# Fitting a minibinder to the surface of YbeY

This site asks a binder to cover exposed aromatic and aliphatic side chains while also satisfying the charges and backbone groups that lie between them. The target is YbeY, a bacterial endoribonuclease, and the binder is a 72-residue miniprotein. Every structure here, and every reported gain or loss, is a computational estimate rather than a measurement.

Target sequence: MDPSDHWGVQYAVSRRGIPASISFRYWIDRSLAFLKVRGAGTVRIVDEQESAALNLAYRGKSAPTNVLSFVFEPPIGWSGDYLGDLVICAPVVQREALEQRKSPRAHWAHLTVHGVLHLLGYDHLDPRDAQEMESREIQILQMMGFADPYQDSEDAMAGSRSTLAELQENHVFQ

Starting binder: MDEIIALREILRKELNGFTYEGEIYELESGRFELQFFVPGVSEDPLSIIPTKSIEQAREVFLLRVKEYNKGN

Predicted structure:
Amino acid sequence: MDPSDHWGVQYAVSRRGIPASISFRYWIDRSLAFLKVRGAGTVRIVDEQESAALNLAYRGKSAPTNVLSFVFEPPIGWSGDYLGDLVICAPVVQREALEQRKSPRAHWAHLTVHGVLHLLGYDHLDPRDAQEMESREIQILQMMGFADPYQDSEDAMAGSRSTLAELQENHVFQ
Amino acid sequence: MDEIIALREILRKELNGFTYEGEIYELESGRFELQFFVPGVSEDPLSIIPTKSIEQAREVFLLRVKEYNKGN
């Protein structure tokens, strides 16, 4: 079985303006291949109402968020490849891309890669862990032809990249 | 292509005022599949997890309940 067949992509919203399921699978497959791991899971694309409902149970906040990562903690003796679930809120992602003047596709790709790293146990709670996670995100995204999302805005004056990590949950650039 | 051949068990658990459901399916191969739901929030399973046995699927269900309820 192709590793990309291990990721179900579900649309609970209109697909208009949202990447096709093969794009999500590609970004995940490239992330896992780079990290030399195997994994399965789900990606669910939702509206703000569903994001907020899941976030309430998860964080106690009835607010939508761009990505929720539900890490699977395997039981003792587990031998499967299941990593967990990503729930991505399309209206939030689309609004962030517009506000940050980023390519929507680049923003979708970055948030998907970011979510996969979380499922694999990366975090950004302290500066050293954040630097390692960001370094992995940059390498994976550049391998797929996306710009460094953390590059300063003055480099973007040559014409192509959005700025402003502070406008994103994970400080991502196009 | 490991096709679903039977629904074997339906699970339900409440935690901190939230309700979770699981469906355990038998597959052609003799393996099982847990489908994990948050009723009233999504119509599709949020996790689809192959397991070796019904017993493992039950264990996984309870883990997913905790993982969805406490801010993984």
């Amino acid at each position: 079985m192709d590793p990309s067949d291990h990721w179900g992509v579900q649309y609970a919203v209109s697909r208009r303006g949202i990447p096709a399921s093969i794009s999500f699978r590609y970004w995940i497959d490239r992330s896992l291949a780079f990290l030399k791991v195997r994994g399965a899971g789900t990606v669910r694309i939702v509206d703000e109402q569903e994001s907020a409902a899941l976030n309430l149970a998860y964080r106690g906040k009835s607010a939508p968020t761009n990505v929720l990562s539900f890490v699977f903690e395997p039981p003792i003796g587990w031998s499967g490849d299941y990593l967990g679930d990503l729930v991505i809120c399309a209206p939030v992602v689309q609004r962030e891309a517009l506000e940050q003047r980023k390519s929507p596709r680049a923003h979708w790709a970055h948030l998907t890669v970011h979510g996969v790293l979380h499922l694999l146990g990366y975090d950004h709670l302290d500066p050293r862990d954040a630097q390692e996670m960001e370094s992995r995100e940059i390498q994976i995204l550049q391998m797929m032809g996306f710009a460094d999302p953390y590059q300063d805005s003055e480099d973007a004056m040559a014409g192509s990249r959005s700025t402003l990590a502070e406008l994103q949950e994970n400080h991502v650039f196009q | 292509m490991d096709e679903i051949i039977a629904l074997r068990e339906i699970l339900r658990k409440e935690l901190n005022g939230f309700t979770y459901e699981g469906e355990i399916y038998e597959l052609e191969s003799g393996r099982f599949e847990l489908q994990f739901f948050v009723p009233g929030v999504s119509e599709d399973p949020l996790s689809i997890i192959p397991t070796k046995s019904i017993e493992q699927a039950r264990e996984v269900f309870l883990l997913r309940v905790k993982e969805y309820n406490k801010g993984n």

Each mutant is built from, and compared with, the best design so far, which I call the template. Mutated residues always belong to the binder.

## F18I and V41K

F18, on a binder strand, rests against target L56 and A57, while loop residue V41 covers E50, A53 and L54 of the same target helix. Scored against YbeY, this variant shows a predicted loss in affinity.

I18 keeps only target A57, and K41 trades the valine's packing for a salt bridge to target D47. The new charge pair probably does not repay the reduced coverage of the helix.

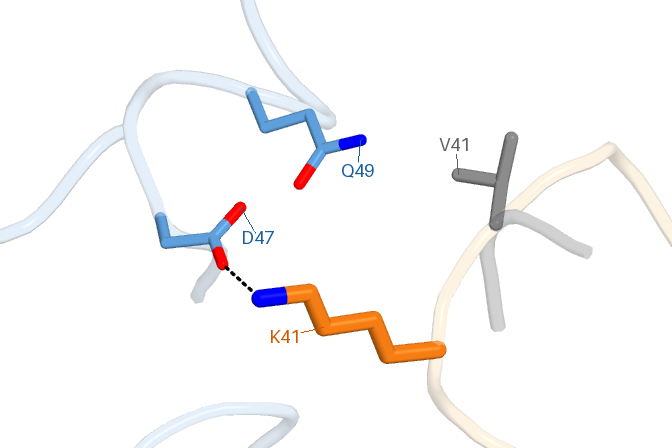
V41K near target D47 and Q49, with the old binder laid onto the new pose, the old side chain gray, the new one orange and target residues blue. The close-ups each come from a single predicted structure, whose polar contacts are dashed; only those that persist from model to model count as bonds in the text.

## Y20E, S47K and N72L

Strand residue S47 lies against target Y82 and hydrogen-bonds to target D85. Y20 and the terminal N72 only graze target A57 and Y58, respectively. This mutant should bind far less avidly than the template.

No reliable bound structure emerges. Lysine may be too long for the serine's place, despite the nearby acid, but its effect is not isolated.

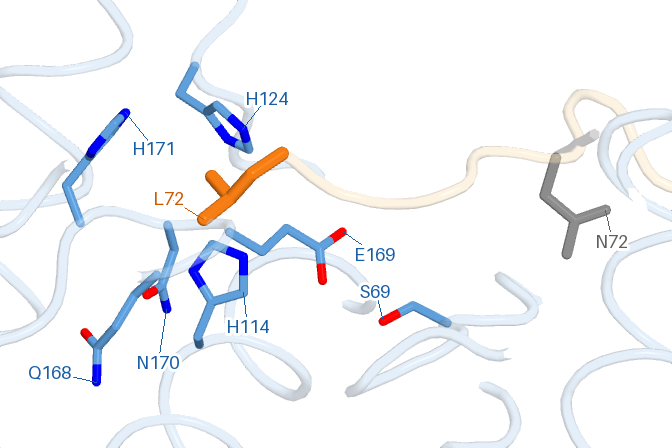
N72L, with the variant laid onto the earlier pose and target residues including S69, H114 and H124.

## Y20L, I49M and E67N

Y20 brushes target A57, and strand residue I49 sits among target F72, W78 and Y82. Helix residue E67 touches target F72 and bonds to the target's E73 backbone. With these mutations, the binder likely ranks far below the template.

The binder cannot be placed with confidence. One possibility is that flexible methionine fills the aromatic cluster less well than branched isoleucine.

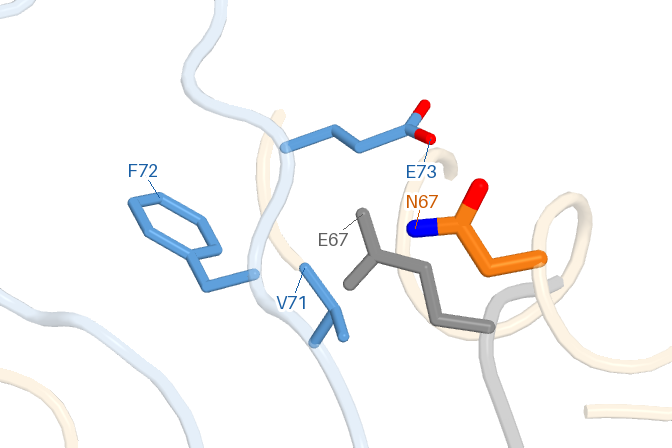
E67N beside target V71, F72 and E73.

## S47D and I48L

S47 hydrogen-bonds to target D85, while its strand neighbor I48 skims target T42 and Y82. The computed result is a large loss in affinity.

There is no dependable pose to inspect, but aspartate would put a second carboxylate beside target D85, making repulsion a reasonable suspect.

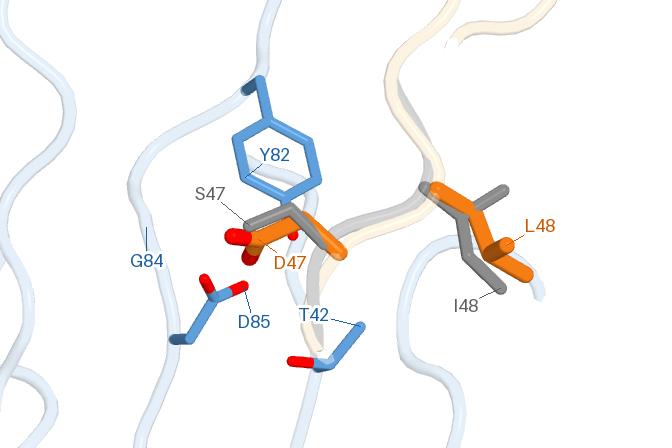
S47D and I48L, laid onto the earlier pose, with target T42, Y82, G84 and D85.

## K52M and Q56L

Loop residue K52 hydrogen-bonds to target S79, and Q56, on the helix, leans on target W78. This mutant is expected to bind much more weakly than the template.

Its placement is uncertain, so contacts offer no explanation. Methionine cannot make lysine's side-chain hydrogen bonds, though either mutation could be responsible.

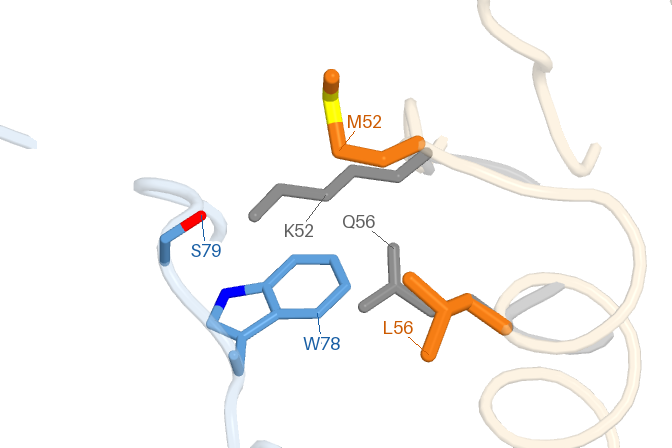
K52M and Q56L, superposed on the earlier pose, near target W78 and S79.

## E59A and G71P

Helix residue E59 contacts target P75, and G71, in the binder's tail, makes a backbone-to-backbone hydrogen bond with target Y58. With this pair, the binder likely falls far behind the template.

The model settles on no convincing complex. Proline lacks an amide hydrogen and restricts the backbone, so it plausibly disrupts the tail's pairing with the target.

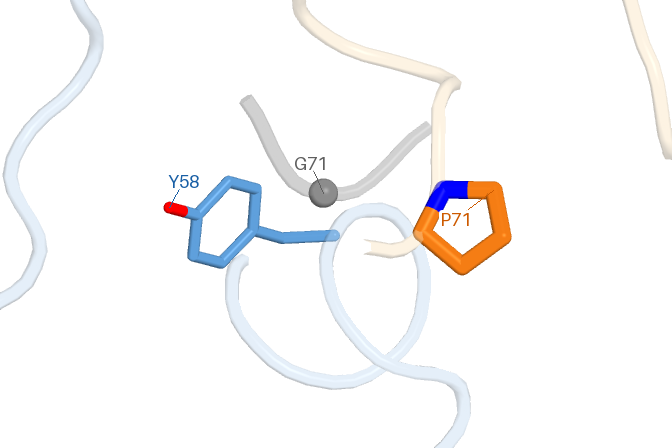
G71P, laid onto the earlier pose, next to target Y58.

## S47I and I49V

On the same strand, S47 bonds to target D85, and I49 reaches target F72, W78 and Y82. Set against the target, this variant gives a large predicted drop in affinity.

I47 presses on target T42 and D85 without the hydrogen bond, and V49 reaches only target Y82. The salt bridge from binder D44 to target R44 also goes. Covering a carboxylate with hydrocarbon and retreating from the aromatic rings are both likely costs.

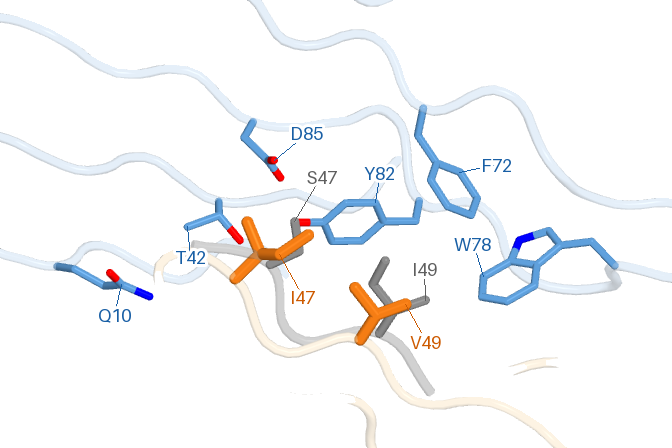
S47I and I49V among target T42, F72, W78, Y82 and D85.

## M1N and N72Q

These are the binder's two ends. M1 has no lasting target contact, and N72 only brushes target Y58. The mutant should bind far more avidly than the template.

N1 remains uninvolved, but Q72 hydrogen-bonds to the backbone of target L56 and A57, rests on that alanine, and pairs its own backbone with target Y58. The extra methylene probably lets the amide reach the end of the target helix. The contacts point to N72Q, although it is not tested alone. Both mutations enter the template.

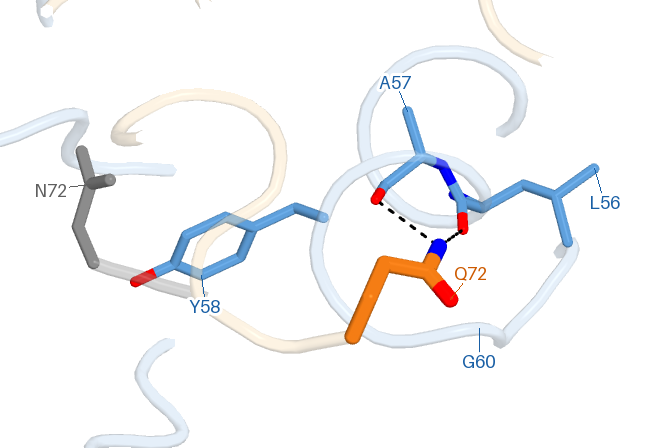
N72Q with target L56, A57, Y58 and G60, the old binder laid onto the new pose.

## K52S and R64L

K52 now only grazes target S79. Helix residue R64 forms a salt bridge with target D85, lies against target F72 and bonds to the backbone of target F70 and V71. With these mutations, the binder likely ranks far below the template.

S52 has no steady partner, L64 scarcely reaches target F72, and binder E59 and E67 lose contacts too. Leucine cannot replace arginine's polar network, which probably explains much of the loss.

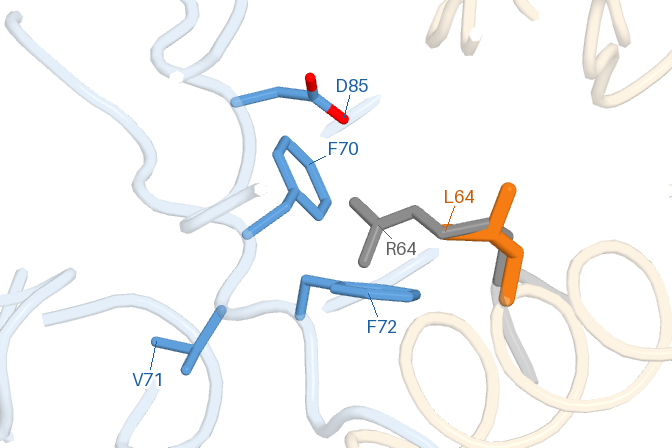
R64L facing target F70, V71, F72 and D85.

## L46I and E59Q

Strand residue L46 uses its backbone to hydrogen-bond to target T42, and E59 rests on target P75. The prediction for this variant is a steep loss in affinity.

No trustworthy pose results. Both mutations look conservative, and although branching nearer the backbone might disturb the strand's fit, the cause remains unclear.

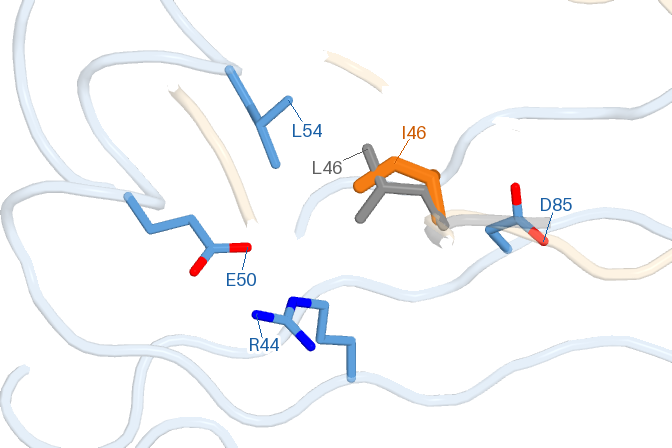
L46I, placed on the earlier pose, with target R44, E50, L54 and D85.

## R64L and Y68F

R64 and Y68 sit a helical turn apart and both engage target D85. The arginine also holds the target backbone, while the tyrosine covers target L54 and F70. This mutant should bind much less tightly than the template.

The bound arrangement is unresolved. Neither new side chain can hydrogen-bond, so target D85 would presumably be left short of partners.

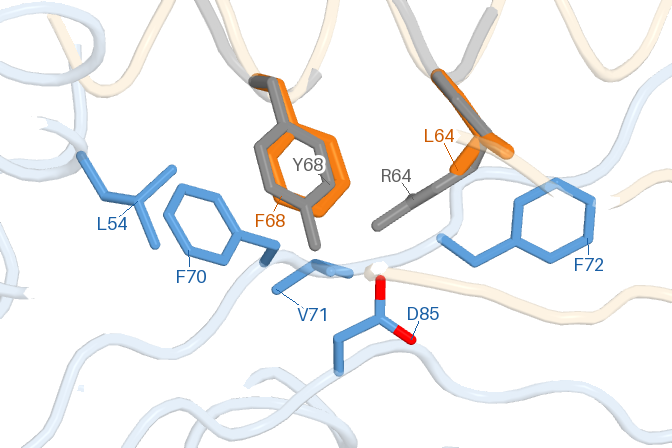
R64L and Y68F, laid onto the earlier pose, with target L54, F70, V71, F72 and D85.

## L63P and R64Q

L63 lies against target P75, beside R64 and its network with target F70, V71, F72 and D85. With this pair, the binder likely trails the template by a wide margin.

The model cannot place it reliably. Proline may distort the binder's helix, and glutamine has neither arginine's charge nor its reach.

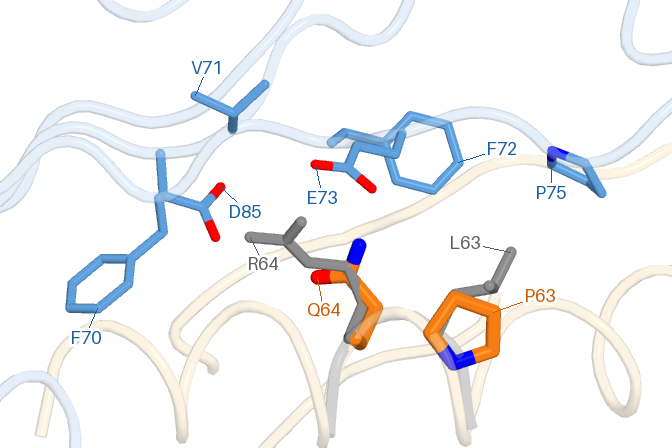
R64Q and L63P, superposed on the earlier pose, with target F70, F72, P75 and D85.

## V38M, P39V and Q56E

Strand residue V38 lightly touches target L54, loop residue P39 has no steady contact, and Q56 leans on target W78. Scored against YbeY, this variant shows a predicted gain in affinity.

M38 skims target A53, L54 and A57, and E56 stays on the tryptophan. Elsewhere, binder I49, V60 and Y68 pick up contacts with target F72, P75 and Y58, respectively. Hydrogen bonds to target R44 and T42 disappear, as does V60's contact with target W78. The interface may have resettled favorably, but no single mutation clearly explains it. All three are carried forward.

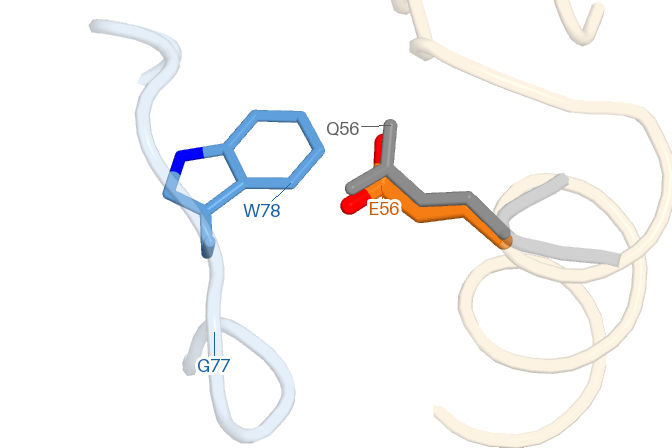
Q56E next to target G77 and W78.

## E43F, P45I and G71L

In one binder loop, E43 grazes target R44 and the P45 backbone bonds to target Q10. G71 pairs with the backbone of target A57 and Y58. This mutant should bind far less avidly than the template.

F43 and I45 only brush target R44, and the bond to target Q10 is gone. L71 gains packing against target Y58 and R59 but loses the bond to target A57, while binder Y68 loses its backbone bond to target Y58. Added bulk seems a poor exchange for the backbone shapes that proline and glycine allow.

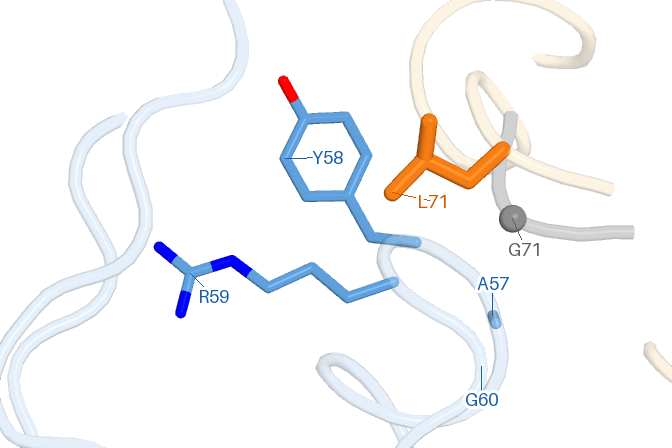
G71L alongside target A57, Y58, R59 and G60.

## E33Q and E67L

Strand residue E33 makes no steady target contact. E67 hydrogen-bonds to the backbone of target E73 and sits near that residue's negative charge. With these mutations, the binder likely ranks above the template.

Q33 has no partner either, whereas L67 nestles against target Y58, F70 and V71, and binder M38 settles onto target L54. Leucine probably both relieves repulsion and adds nonpolar packing. The earlier E67N mutant also removed the charge yet fared badly, although its other mutations cloud the comparison. E33Q and E67L join the template.

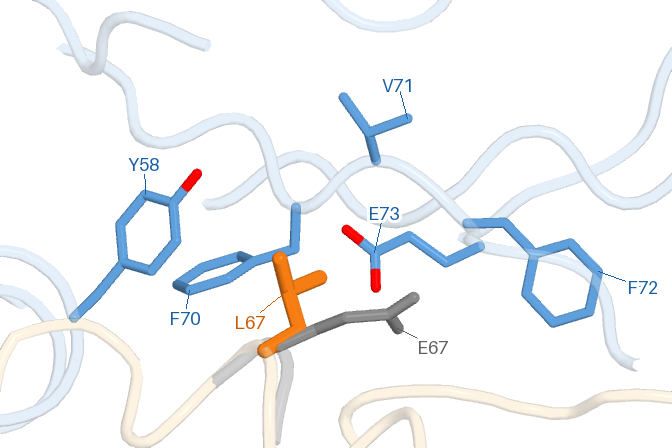
E67L with target Y58, F70, V71, F72 and E73.

## Y68L, K70V and Q72N

Y68 covers target L54 and F70 and bonds to target D85 and Y58. In the tail, K70 rests on target Y58 and Q72 bonds to the target's L56 backbone. The computed outcome is a large loss in affinity.

L68 touches target Y58 and F70 but loses the hydrogen bonds, V70 disengages, and N72 bonds to the target's A57 backbone instead. Binder R64 also loses part of its hold. Losing the tyrosine's ring and hydroxyl probably matters, as may shortening residue 72 again.

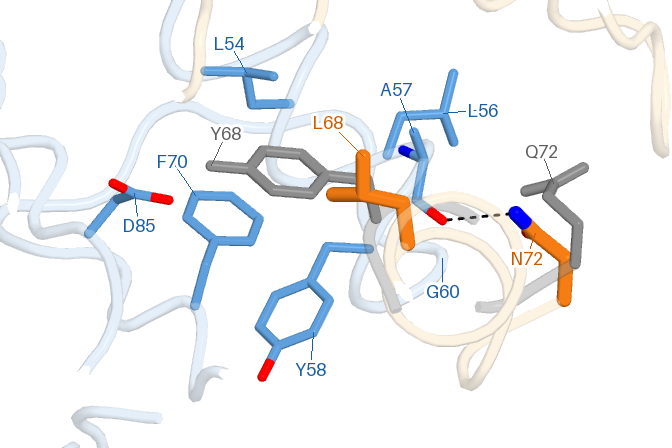
Y68L and Q72N with target L54, L56, A57, Y58, F70 and D85.

## V41K and I48T

V41 covers target E50, A53 and L54, while I48 makes glancing contact with target Q10, T42 and Y82. This mutant is expected to bind less tightly than the template.

K41 retains only target A53 and T48 stays peripheral, though binder S42 gains a hydrogen bond to target R44. Both mutants containing V41K lose ground, suggesting that this spot suits a compact nonpolar residue.

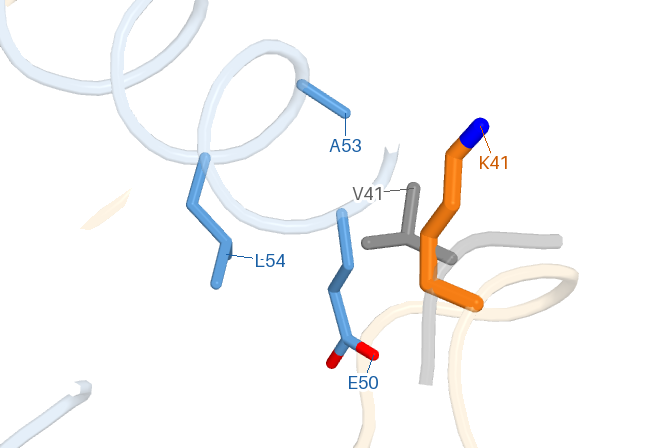
V41K against target E50, A53 and L54.

## M38P and S42L

M38 rests on target L54, and loop residue S42 lightly touches target R44 and E50. With this pair, the binder likely ranks far below the template.

P38 and L42 keep those same contacts, but between them V41 loses its packing on the target helix. New contacts from binder L46 to target T42, R44 and D85 apparently cannot compensate. The mutations may act indirectly, by reshaping the loop.

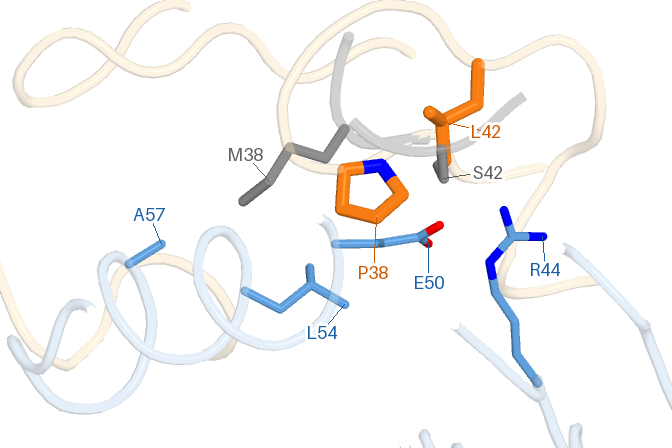
M38P and S42L near target R44, E50, L54 and A57.

## What YbeY wants from a binder

The best design is the template reached with E33Q and E67L, which also carries M1N, V38M, P39V, Q56E and N72Q. It has a confidently modelled interface and is predicted to bind far better than the start.

Final binder: NDEIIALREILRKELNGFTYEGEIYELESGRFQLQFFMVGVSEDPLSIIPTKSIEEAREVFLLRVKLYNKGQ

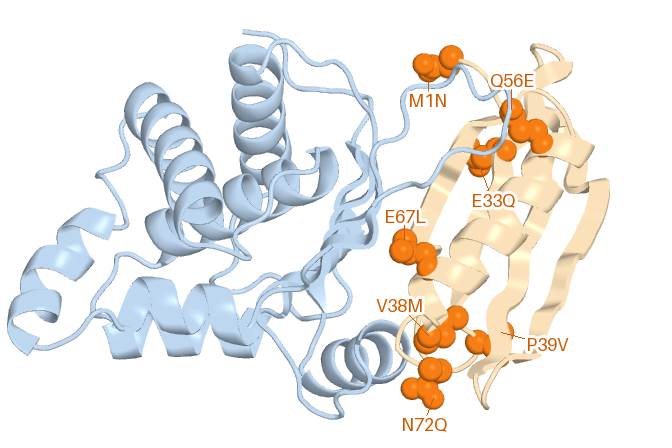
The final complex, with the target pale blue, the binder pale orange and side chains that differ from the start as orange spheres.

Because the mutations come in groups, preferences at single positions are inferences. The predictions favor a polar center around target D85, supplied by a small hydroxyl at binder position 47, arginine at 64 and tyrosine at 68. Nonpolar packing surrounds it: binder I49 against target F72, W78 and Y82, binder V60 and L63 against target P75, binder L67 against target Y58, F70 and V71, and binder F18, M38 and V41 along the target helix. At that helix's end, they favor glycine at binder position 71 and glutamine at 72 to pair with the target backbone.

The predictions argue against acids beside target D85 or E73, nonpolar replacements for the partners of target D85, and lysine at binder position 41. They also disfavor new prolines in the binder's contacting strand, helix or tail, and extra bulk that comes at the expense of backbone hydrogen bonds.